Editing a nanobody against a cupin type-2 domain-containing protein

Target, a cupin type-2 domain-containing protein: MCAGLAACPPRTGYLACHRHTQAEIYYITAGSGVVVIDGTEHVVSKGAVVFIPGDAEHGVRNEGEESLEWFYVFPTAGFGDVVYRFSRETKL

Starting nanobody binder, numbered sequentially along its chain: QVQLQESGGGLVQAGGSLRLSCAASGGTDSIALMAWFRQAPGKAREFAAGINRDGSTKDYEDSVKGRFTISRDNAKNTMYLQMNSLKPEDTAVYYCAAPNFIDYSRPWAEQNYEYWGKGTQVTVSS

Predicted complex (target, then binder):
Amino acid sequence: MCAGLAACPPRTGYLACHRHTQAEIYYITAGSGVVVIDGTEHVVSKGAVVFIPGDAEHGVRNEGEESLEWFYVFPTAGFGDVVYRFSRETKL
Amino acid sequence: QVQLQESGGGLVQAGGSLRLSCAASGGTDSIALMAWFRQAPGKAREFAAGINRDGSTKDYEDSVKGRFTISRDNAKNTMYLQMNSLKPEDTAVYYCAAPNFIDYSRPWAEQNYEYWGKGTQVTVSS
């Protein structure tokens, strides 16, 4: 298993919608915001546990005044196999 | 929305120096990390150098350590890359980038970077 810590800054922070083959767990450690999974919005706050199925399209956004922070976990030994695929093939 | 614009690229002889600049605008109070990526002809784009908001964390790809220096002027919303002792293998398009969120475990992972400049060409002749 591999894990990390991430943050969406206040008002403008977001993780663009993407997918990867690995399932993922978020644990919200601070703030509040929205996690989108397969187009469905889920309001989250500190203490929320979010399961993201493998290949599910997901993203995070923070339109609030506080940093939205979370712990994340992948079922792989390292991050090397986690390749993001975006809903649009080319972003820029 | 964050907008990034690079400048300072050009043609230089091996052993020479260039300084790249990246001007940021639009929502800059949320930019905690900024990075330079480069893409050599026929190769994938790769991380070159990165810096956090106050400059307390700077990181470099191994092949540029000791030759490149990243810096940031938050009053001007501008990041710089001083490139010294340039080599032909440094020839690439250099991109300024900023992430839309912070991954503390993978701060320089390209896939986490949403905002990109158009790139500036650096050509180092032998």
């Amino acid at each position: 298993m591999c894990a990390g810590l991430a943050a969406c800054p206040p008002r403008t922070g977001y993780l663009a919608c993407h997918r990867h083959t690995q399932a993922e767990i978020y644990y919200i450690t601070a703030g509040s915001g929205v996690v989108v999974i397969d187009g469905t919005e889920h309001v989250v706050s500190k203490g929320a546990v979010v399961f993201i199925p493998g290949d599910a399209e997901h993203g995070v956004r923070n339109e609030g005044e506080e940093s939205l922070e979370w712990f994340y976990v992948f079922p792989t030994a390292g991050f090397g196999d986690v390749v993001y695929r975006f809903s649009r093939e080319t972003k820029l | 929305q964050v907008q990034l614009q690079e400048s300072g690229g050009g043609l230089v002889q091996a052993g020479g120096s260039l300084r790249l600049s990246c001007a940021a605008s639009g929502g800059t109070d949320s930019i905690a990390l900024m990075a330079w990526f480069r893409q050599a002809p026929g190769k994938a784009r790769e991380f070159a150098a990165g810096i956090n908001r106050d400059g307390s964390t700077k990181d470099y790809e191994d092949s540029v350590k000791g030759r490149f220096t990243i810096s940031r002027d938050n009053a001007k919303n501008t990041m710089y890359l001083q490139m010294n002792s340039l080599k032909p293998e440094d020839t690439a398009v250099y991109y300024c980038a900023a992430p839309n969120f912070i991954d503390y475990s993978r701060p320089w992972a390209e896939q986490n970077y949403e905002y990109w400049g158009k790139g500036t060409q650096v050509t180092v002749s032998s």

Every structure and every effect on binding described here was computed rather than measured.

Mutant 1. The edit put glycine in place of Ser30, a residue in the binder's CDR1 that hydrogen-bonded to target Thr12. With this edit, predicted affinity was preserved. Gly30 lost the hydrogen bond and only grazed target Pro9, which suggested that the bond had contributed little. The starting design remained the current lead.

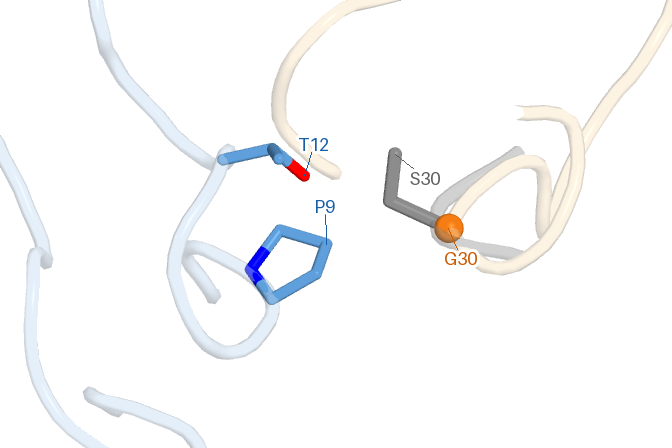
Glycine (orange) in place of binder Ser30 (gray), with target Pro9 and Thr12 in blue. Dashes in these pictures mark polar contacts in a single prediction; the text follows the consensus of the predictions, so the two can differ.

Mutant 2. This mutant had alanine in place of Glu114, which lay in the binder's CDR3 against target Tyr14. The computed verdict was an equivalent binder, and the edit was not kept. Ala114 hardly reached Tyr14, and binder Phe101 lost its contact with target Ala6. Neither contact seemed essential in this setting.

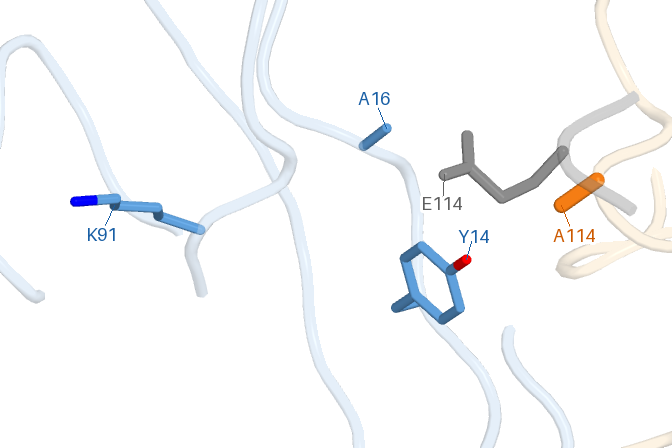
Alanine in place of binder Glu114, with target Tyr14, Ala16 and Lys91.

Mutant 3. Glutamate went in place of Tyr104, a CDR3 residue that lay along target strand residues Leu5, Ala6 and Ala7 and shared a backbone hydrogen bond with Leu5. Once it was introduced, the nanobody became a far weaker binder in the prediction, and the edit was dropped. No reliable bound arrangement emerged. A charged side chain was probably a poor substitute for a broad ring over this nonpolar stretch.

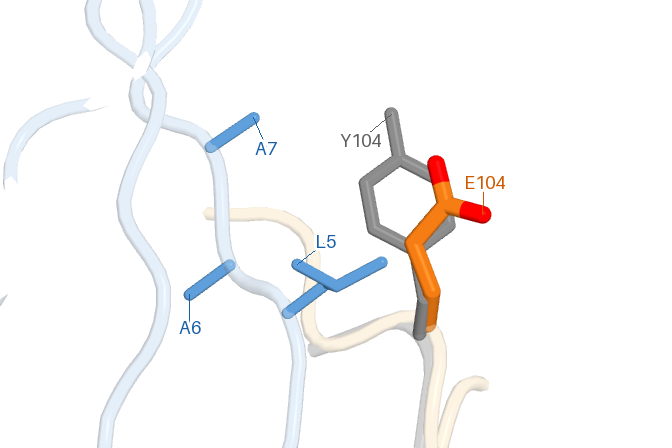
Glutamate in place of binder Tyr104, with target Leu5, Ala6 and Ala7.

Mutant 4. The binder received tyrosine in place of Asp103, a CDR3 residue that rested against target Tyr72 and hydrogen-bonded to it. The edit appeared highly detrimental to predicted binding and was discarded. The complex was too uncertain for its contacts to be read, but a bulky ring may not have fitted where the short, polar aspartate had sat.

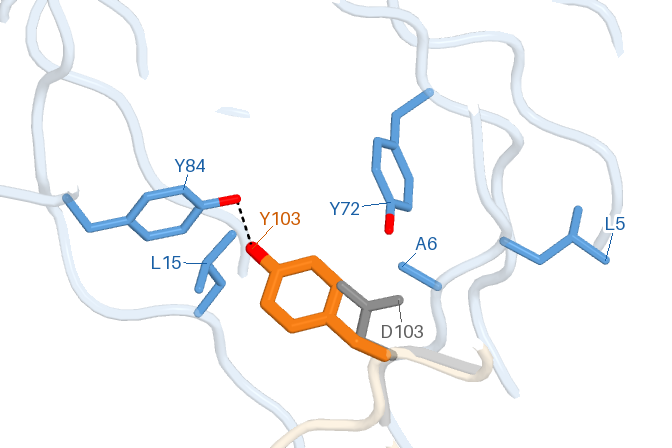
Tyrosine in place of binder Asp103, with target Leu5, Leu15, Tyr72 and Tyr84.

Mutant 5. Two CDR3 edits came together: methionine in place of Phe101, which touched target Ala6, Cys8 and Leu15, and leucine in place of Asp103, the partner of target Tyr72. The pair was predicted to be strongly affinity-lowering and was not kept. The binder could not be placed with confidence. Losing either the aromatic ring or the hydrogen-bonding carboxylate could have been responsible.

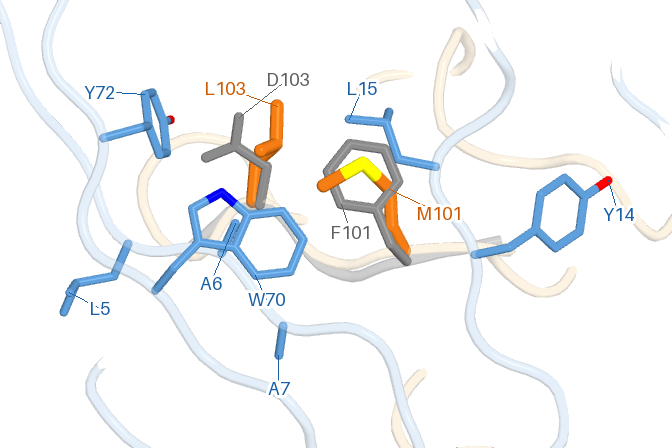
Methionine and leucine in place of binder Phe101 and Asp103, with target Ala6, Leu15, Trp70 and Tyr72.

Mutant 6. This mutant carried leucine in place of Ile102, whose backbone in CDR3 hydrogen-bonded to that of target Ala7. In silico, its affinity was on par with the current lead, which stayed unchanged. Leu102 kept the bond, and binder Arg106 settled against target Tyr72. A contact made through the main chain plausibly left room for a similar side chain.

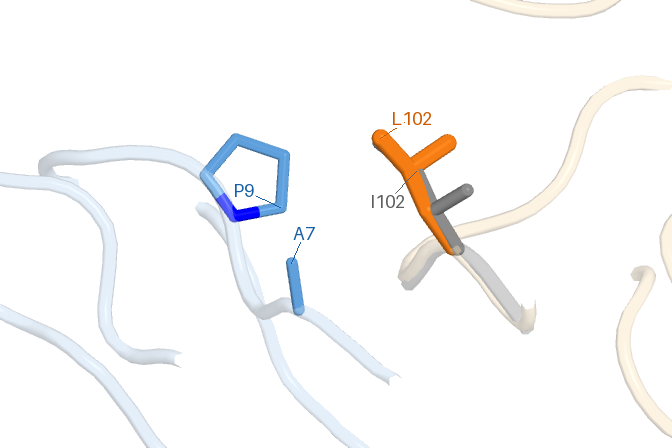
Leucine in place of binder Ile102, with target Ala7 and Pro9.

Mutant 7. Arginine went in place of Gln111, a CDR3 residue that touched target Tyr84 and hydrogen-bonded to the backbone of target Val82. With this edit, predicted affinity climbed, and the mutant became the current lead. Arg111 gave up the hydrogen bond but lay against both Tyr84 and Phe86 of the target, while binder Ser105 lost contact with target Phe79. Arginine's long chain and flat, charged tip suit aromatic rings, which may have outweighed those losses.

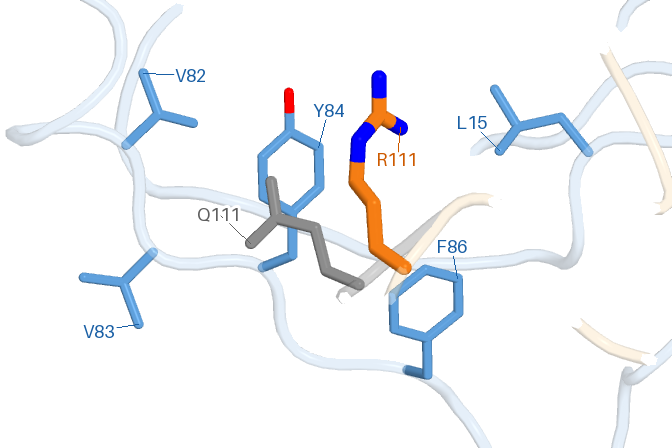
Arginine in place of binder Gln111, with target Val82, Tyr84 and Phe86.

Mutant 8. The edit put histidine in place of Tyr115, a CDR3 residue that only brushed target Tyr14. The prediction returned an equivalent binder, so the current lead stood. His115 made the same glancing contact, suggesting that this position sat at the margin of the interface.

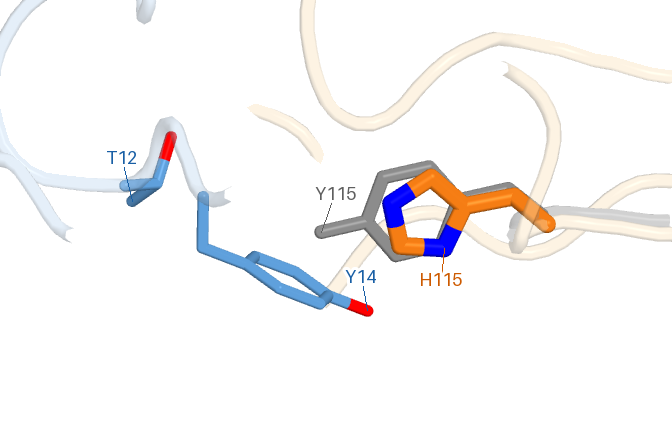
Histidine in place of binder Tyr115, with target Thr12 and Tyr14.

Mutant 9. The binder received valine in place of Ile102 and aspartate in place of Ser105, CDR3 residues that hydrogen-bonded to the target backbone at Ala7 and Leu5, respectively. Once both were introduced, it was predicted to bind more weakly, and the pair was set aside. Both bonds survived and Asp105 touched target Gly4, but binder Phe101 lost target Ala6 and binder Arg111 lost target Phe86. Those indirect losses may have mattered, though neither edit could be singled out.

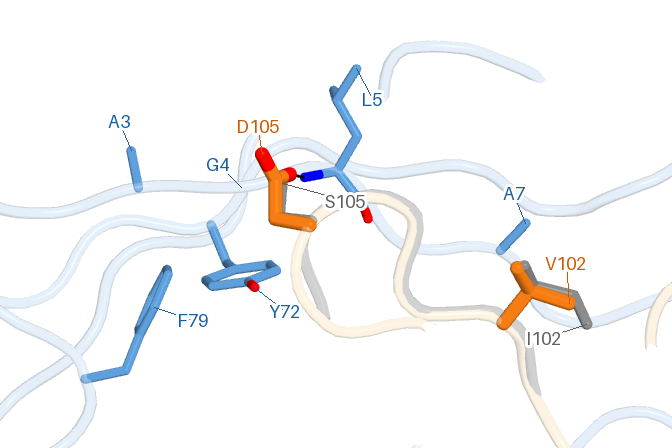
Aspartate and valine in place of binder Ser105 and Ile102, with target Gly4, Leu5, Ala7 and Phe79.

Mutant 10. Proline went in place of Asn100, a CDR3 residue that leaned on target Tyr14 and hydrogen-bonded to its backbone through both main chain and side chain. The edit appeared beneficial to predicted binding and joined Arg111 in the current lead. Pro100 lost the side-chain bond but kept the other contacts, and binder Arg106 came to rest against target Tyr72. Proline restricts backbone motion, so it may have held the loop in a shape suited to binding.

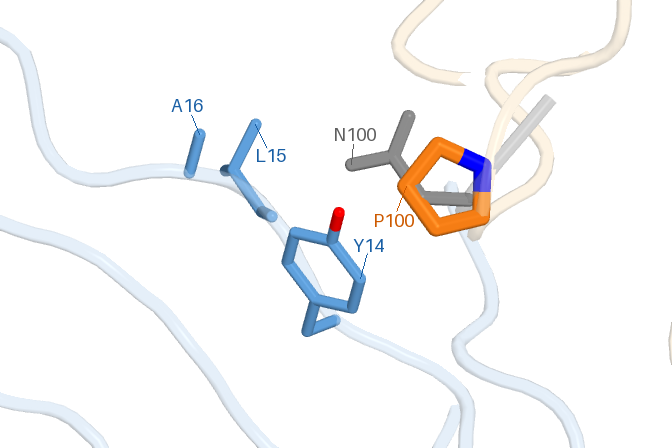
Proline in place of binder Asn100, with target Tyr14, Leu15 and Ala16.

Mutant 11. Leucine in place of binder Ile102, the backbone partner of target Ala7, was tried again, now alongside Pro100 and Arg111. The edit was computed to be affinity-preserving and was not adopted. The backbone bond persisted, again suggesting that the target made little distinction between these two side chains.

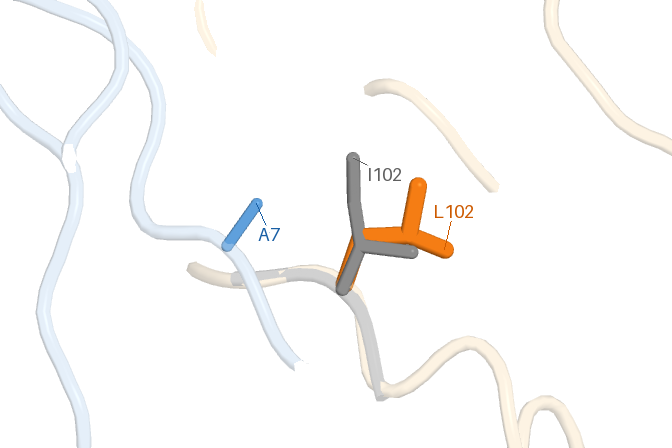
Leucine in place of binder Ile102, with target Ala7.

Mutant 12. This mutant had glycine in place of Pro100, which sat against target Tyr14 and shared a backbone hydrogen bond with it. In silico, affinity declined relative to the current lead, so proline stayed. Gly100 retained the bond but no longer pressed against Tyr14. Less contact and a more flexible loop were both likely costs, consistent with proline's earlier advantage over asparagine.

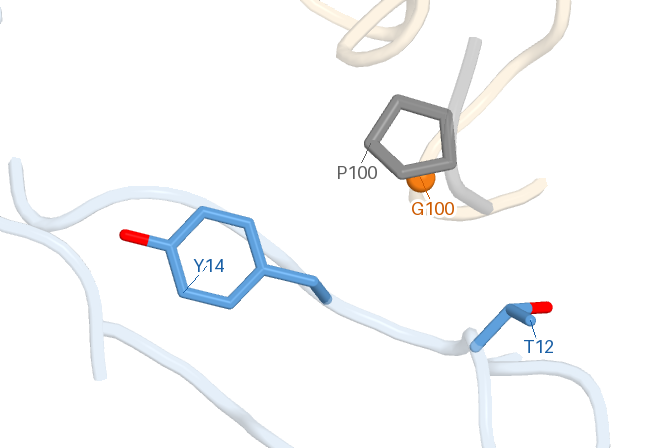
Glycine in place of binder Pro100, with target Thr12 and Tyr14.

Mutant 13. The binder received serine in place of Tyr115, which skimmed target Tyr14. With this edit, predicted affinity held steady, and the current lead was retained. Ser115 had no consistent contact with the target, and binder Ser105 lost its hydrogen bond to target Leu5. The ring at position 115 therefore seemed dispensable.

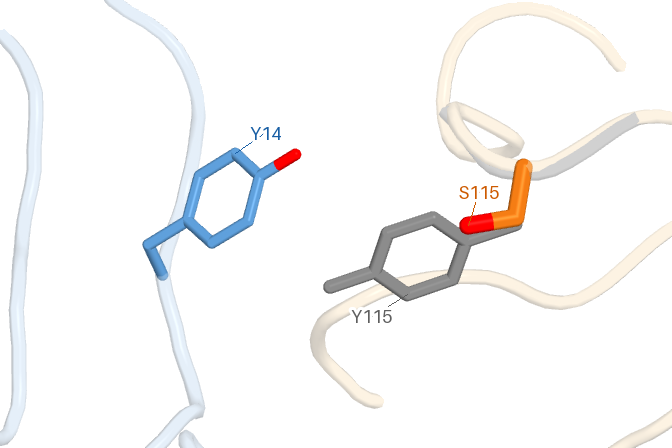
Serine in place of binder Tyr115, with target Tyr14.

Mutant 14. The edits were leucine in place of binder Phe101, which by now touched target Ala6, Cys8, Tyr14 and Leu15, and lysine in place of binder Tyr104, which covered target Leu5 through Ala7. The computed verdict was a severely impaired binder, and neither edit was kept. The nanobody shifted on the target: Leu101 reached only Cys8 and Leu15, Lys104 held only its backbone bond to Leu5, and binder Arg106 stopped leaning on target Tyr72. Removing both rings probably cost too much nonpolar contact, though each edit's share was unknown.

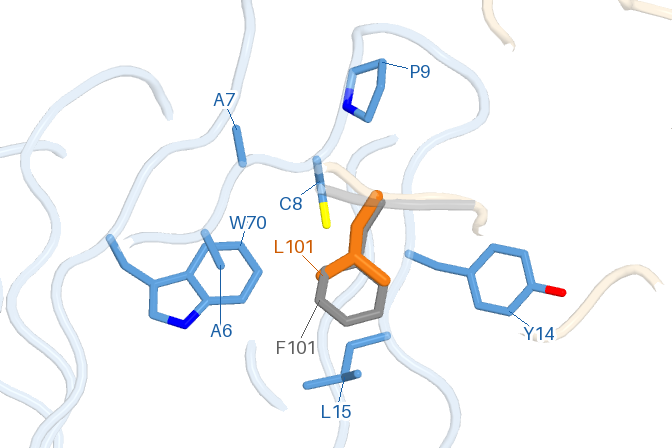
Leucine in place of binder Phe101, with target Ala6, Cys8, Tyr14 and Leu15.

Mutant 15. Isoleucine went in place of binder Tyr104, whose ring spanned target Leu5, Ala6 and Ala7. Once it was introduced, the nanobody was modelled as a weaker binder, and tyrosine was retained. Ile104 still touched Leu5 and bonded to its backbone but missed both alanines, while binder Ser105 gained contact with target Gly4. Being nonpolar was apparently not enough here; the breadth of the ring seemed to matter too.

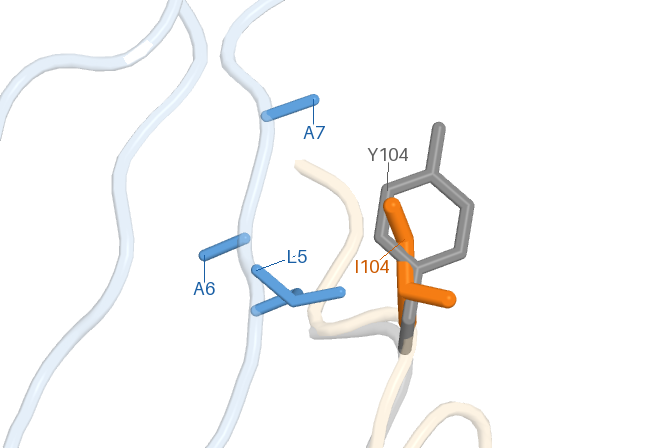
Isoleucine in place of binder Tyr104, with target Leu5, Ala6 and Ala7.

Mutant 16. This mutant carried leucine in place of Glu114, which rested on target Tyr14. The edit appeared detrimental to predicted binding and was dropped. Leu114 still touched Tyr14, so the contacts did not explain the decline. Because alanine had been tolerated earlier, loss of the negative charge alone was an unlikely cause.

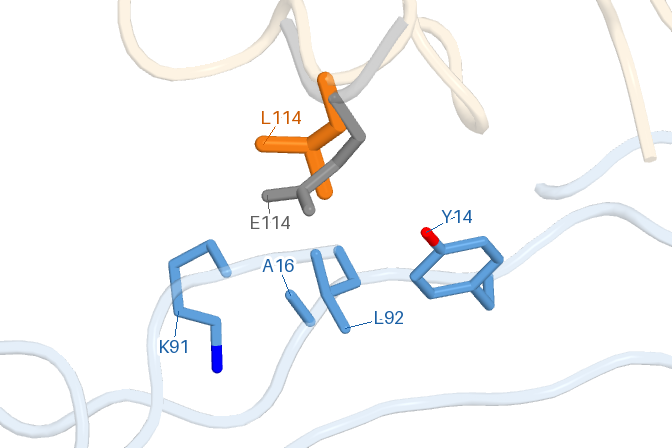
Leucine in place of binder Glu114, with target Tyr14, Ala16, Lys91 and Leu92.

Mutant 17. The binder received glutamine in place of Asp103, which hydrogen-bonded to target Tyr72, and asparagine in place of Tyr115, which scarcely met target Tyr14. The prediction marked the pair as sharply affinity-lowering, and it was discarded. No dependable complex was obtained. Since position 115 had tolerated other edits and position 103 had not, losing the aspartate was the likelier cause, although this mutant did not isolate it.

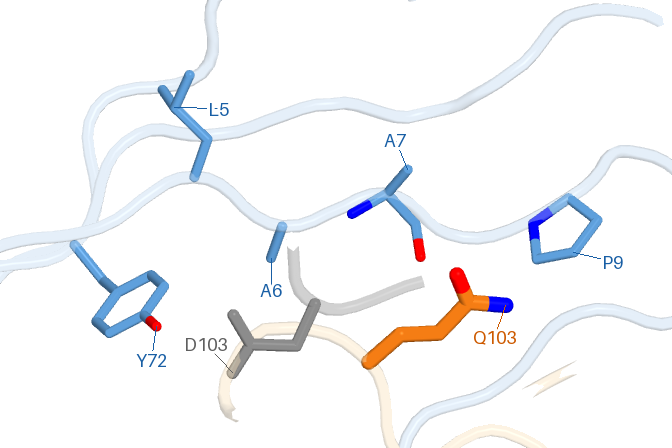
Glutamine in place of binder Asp103, with target Leu5, Ala6, Ala7 and Tyr72.

Mutant 18. Glycine in place of binder Pro100, which lay on target Tyr14, came with tryptophan in place of binder Phe101, which touched target Ala6, Cys8, Tyr14 and Leu15. In silico, affinity fell below that of the current lead, and the pair was not kept. Gly100 retained only its backbone bond. Trp101 traded side-chain contact with Cys8 and Tyr14 for target Trp70 and Tyr84, and formed a backbone bond with Tyr14. Among other rearrangements, target Tyr72 hydrogen-bonded to binder Ser105 instead of Arg106. Glycine alone had already been unfavorable, so tryptophan's own effect remained unclear.

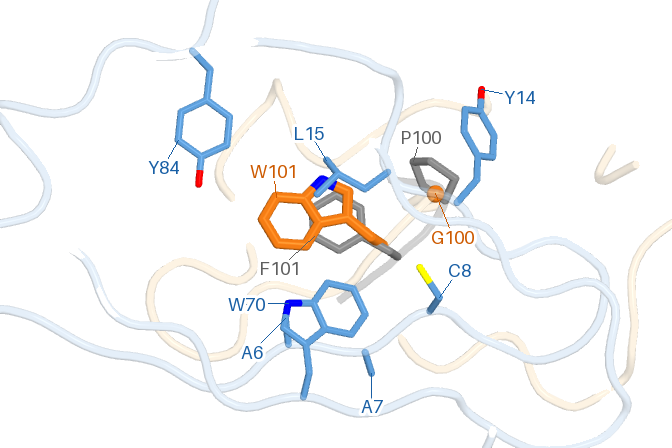
Tryptophan and glycine in place of binder Phe101 and Pro100, with target Ala6, Cys8, Tyr14, Leu15, Trp70 and Tyr84.

Mutant 19. The binder received aspartate in place of Ser105, which bonded to the backbone of target Leu5 and touched target Phe79, and tyrosine in place of Arg111, whose steady contact at this stage was target Tyr84. With these edits, predicted affinity climbed, and both entered the current lead. Asp105 kept serine's contacts and added target Gly4, Tyr111 lay against target Tyr84 and Phe86, and binder Glu114 reached target Ala16. Contact among aromatic rings was a plausible source of the gain, but neither edit was tested alone.

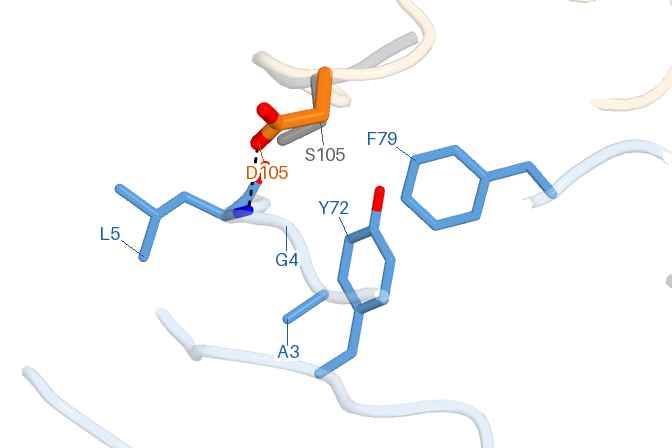
Aspartate in place of binder Ser105, with target Gly4, Leu5, Tyr72 and Phe79.

Mutant 19 was the best design overall, with proline in place of Asn100, aspartate in place of Ser105 and tyrosine in place of Gln111. It was predicted to bind far better than the starting nanobody. Its interface was modelled with confidence and included a salt bridge between binder Glu114 and target Lys91.

Final sequence: QVQLQESGGGLVQAGGSLRLSCAASGGTDSIALMAWFRQAPGKAREFAAGINRDGSTKDYEDSVKGRFTISRDNAKNTMYLQMNSLKPEDTAVYYCAAPPFIDYDRPWAEYNYEYWGKGTQVTVSS

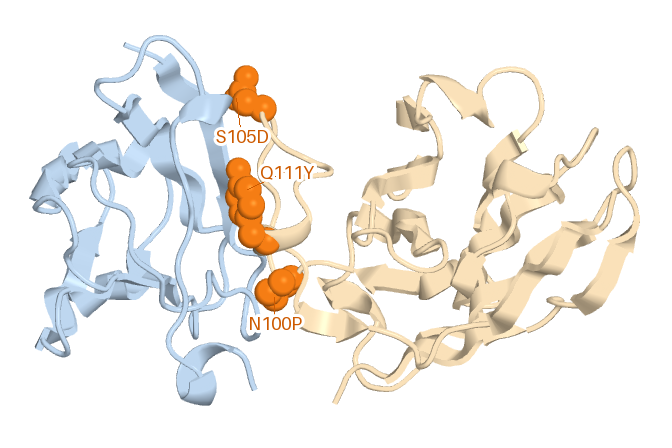
The whole final complex, with the target in pale blue, the binder in pale orange and the side chains that differ from the start as orange spheres.

For this target, the predictions favored an interface carried by CDR3, with the binder's backbone at positions 100, 102 and 104 hydrogen-bonded to target Tyr14, Ala7 and Leu5, respectively. Those bonds survived in several poorer mutants, so side chains mattered as well. The preferred binder residues were a rigid proline at 100, a short, hydrogen-bonding aspartate at 103 facing target Tyr72, and a broad tyrosine ring at 104 over the target's strand. Phenylalanine at 101 appeared to suit the patch around target Cys8 and Leu15, though it was only ever replaced alongside another edit.

Further along the binder's loop, the predictions favored a large, flat-ended side chain at 111 against target Tyr84 and Phe86, with the best result from tyrosine accompanied by aspartate at 105. Binder Arg106 hydrogen-bonded to target Tyr72 and Tyr84 but was never varied. Binder positions 30 and 115 tolerated the single edits tried, as did 102 with leucine and 114 with alanine, all without gain. The predictions argued against glycine at 100, any tested replacement of Asp103, a charged or smaller aliphatic side chain at 104, and leucine at 114.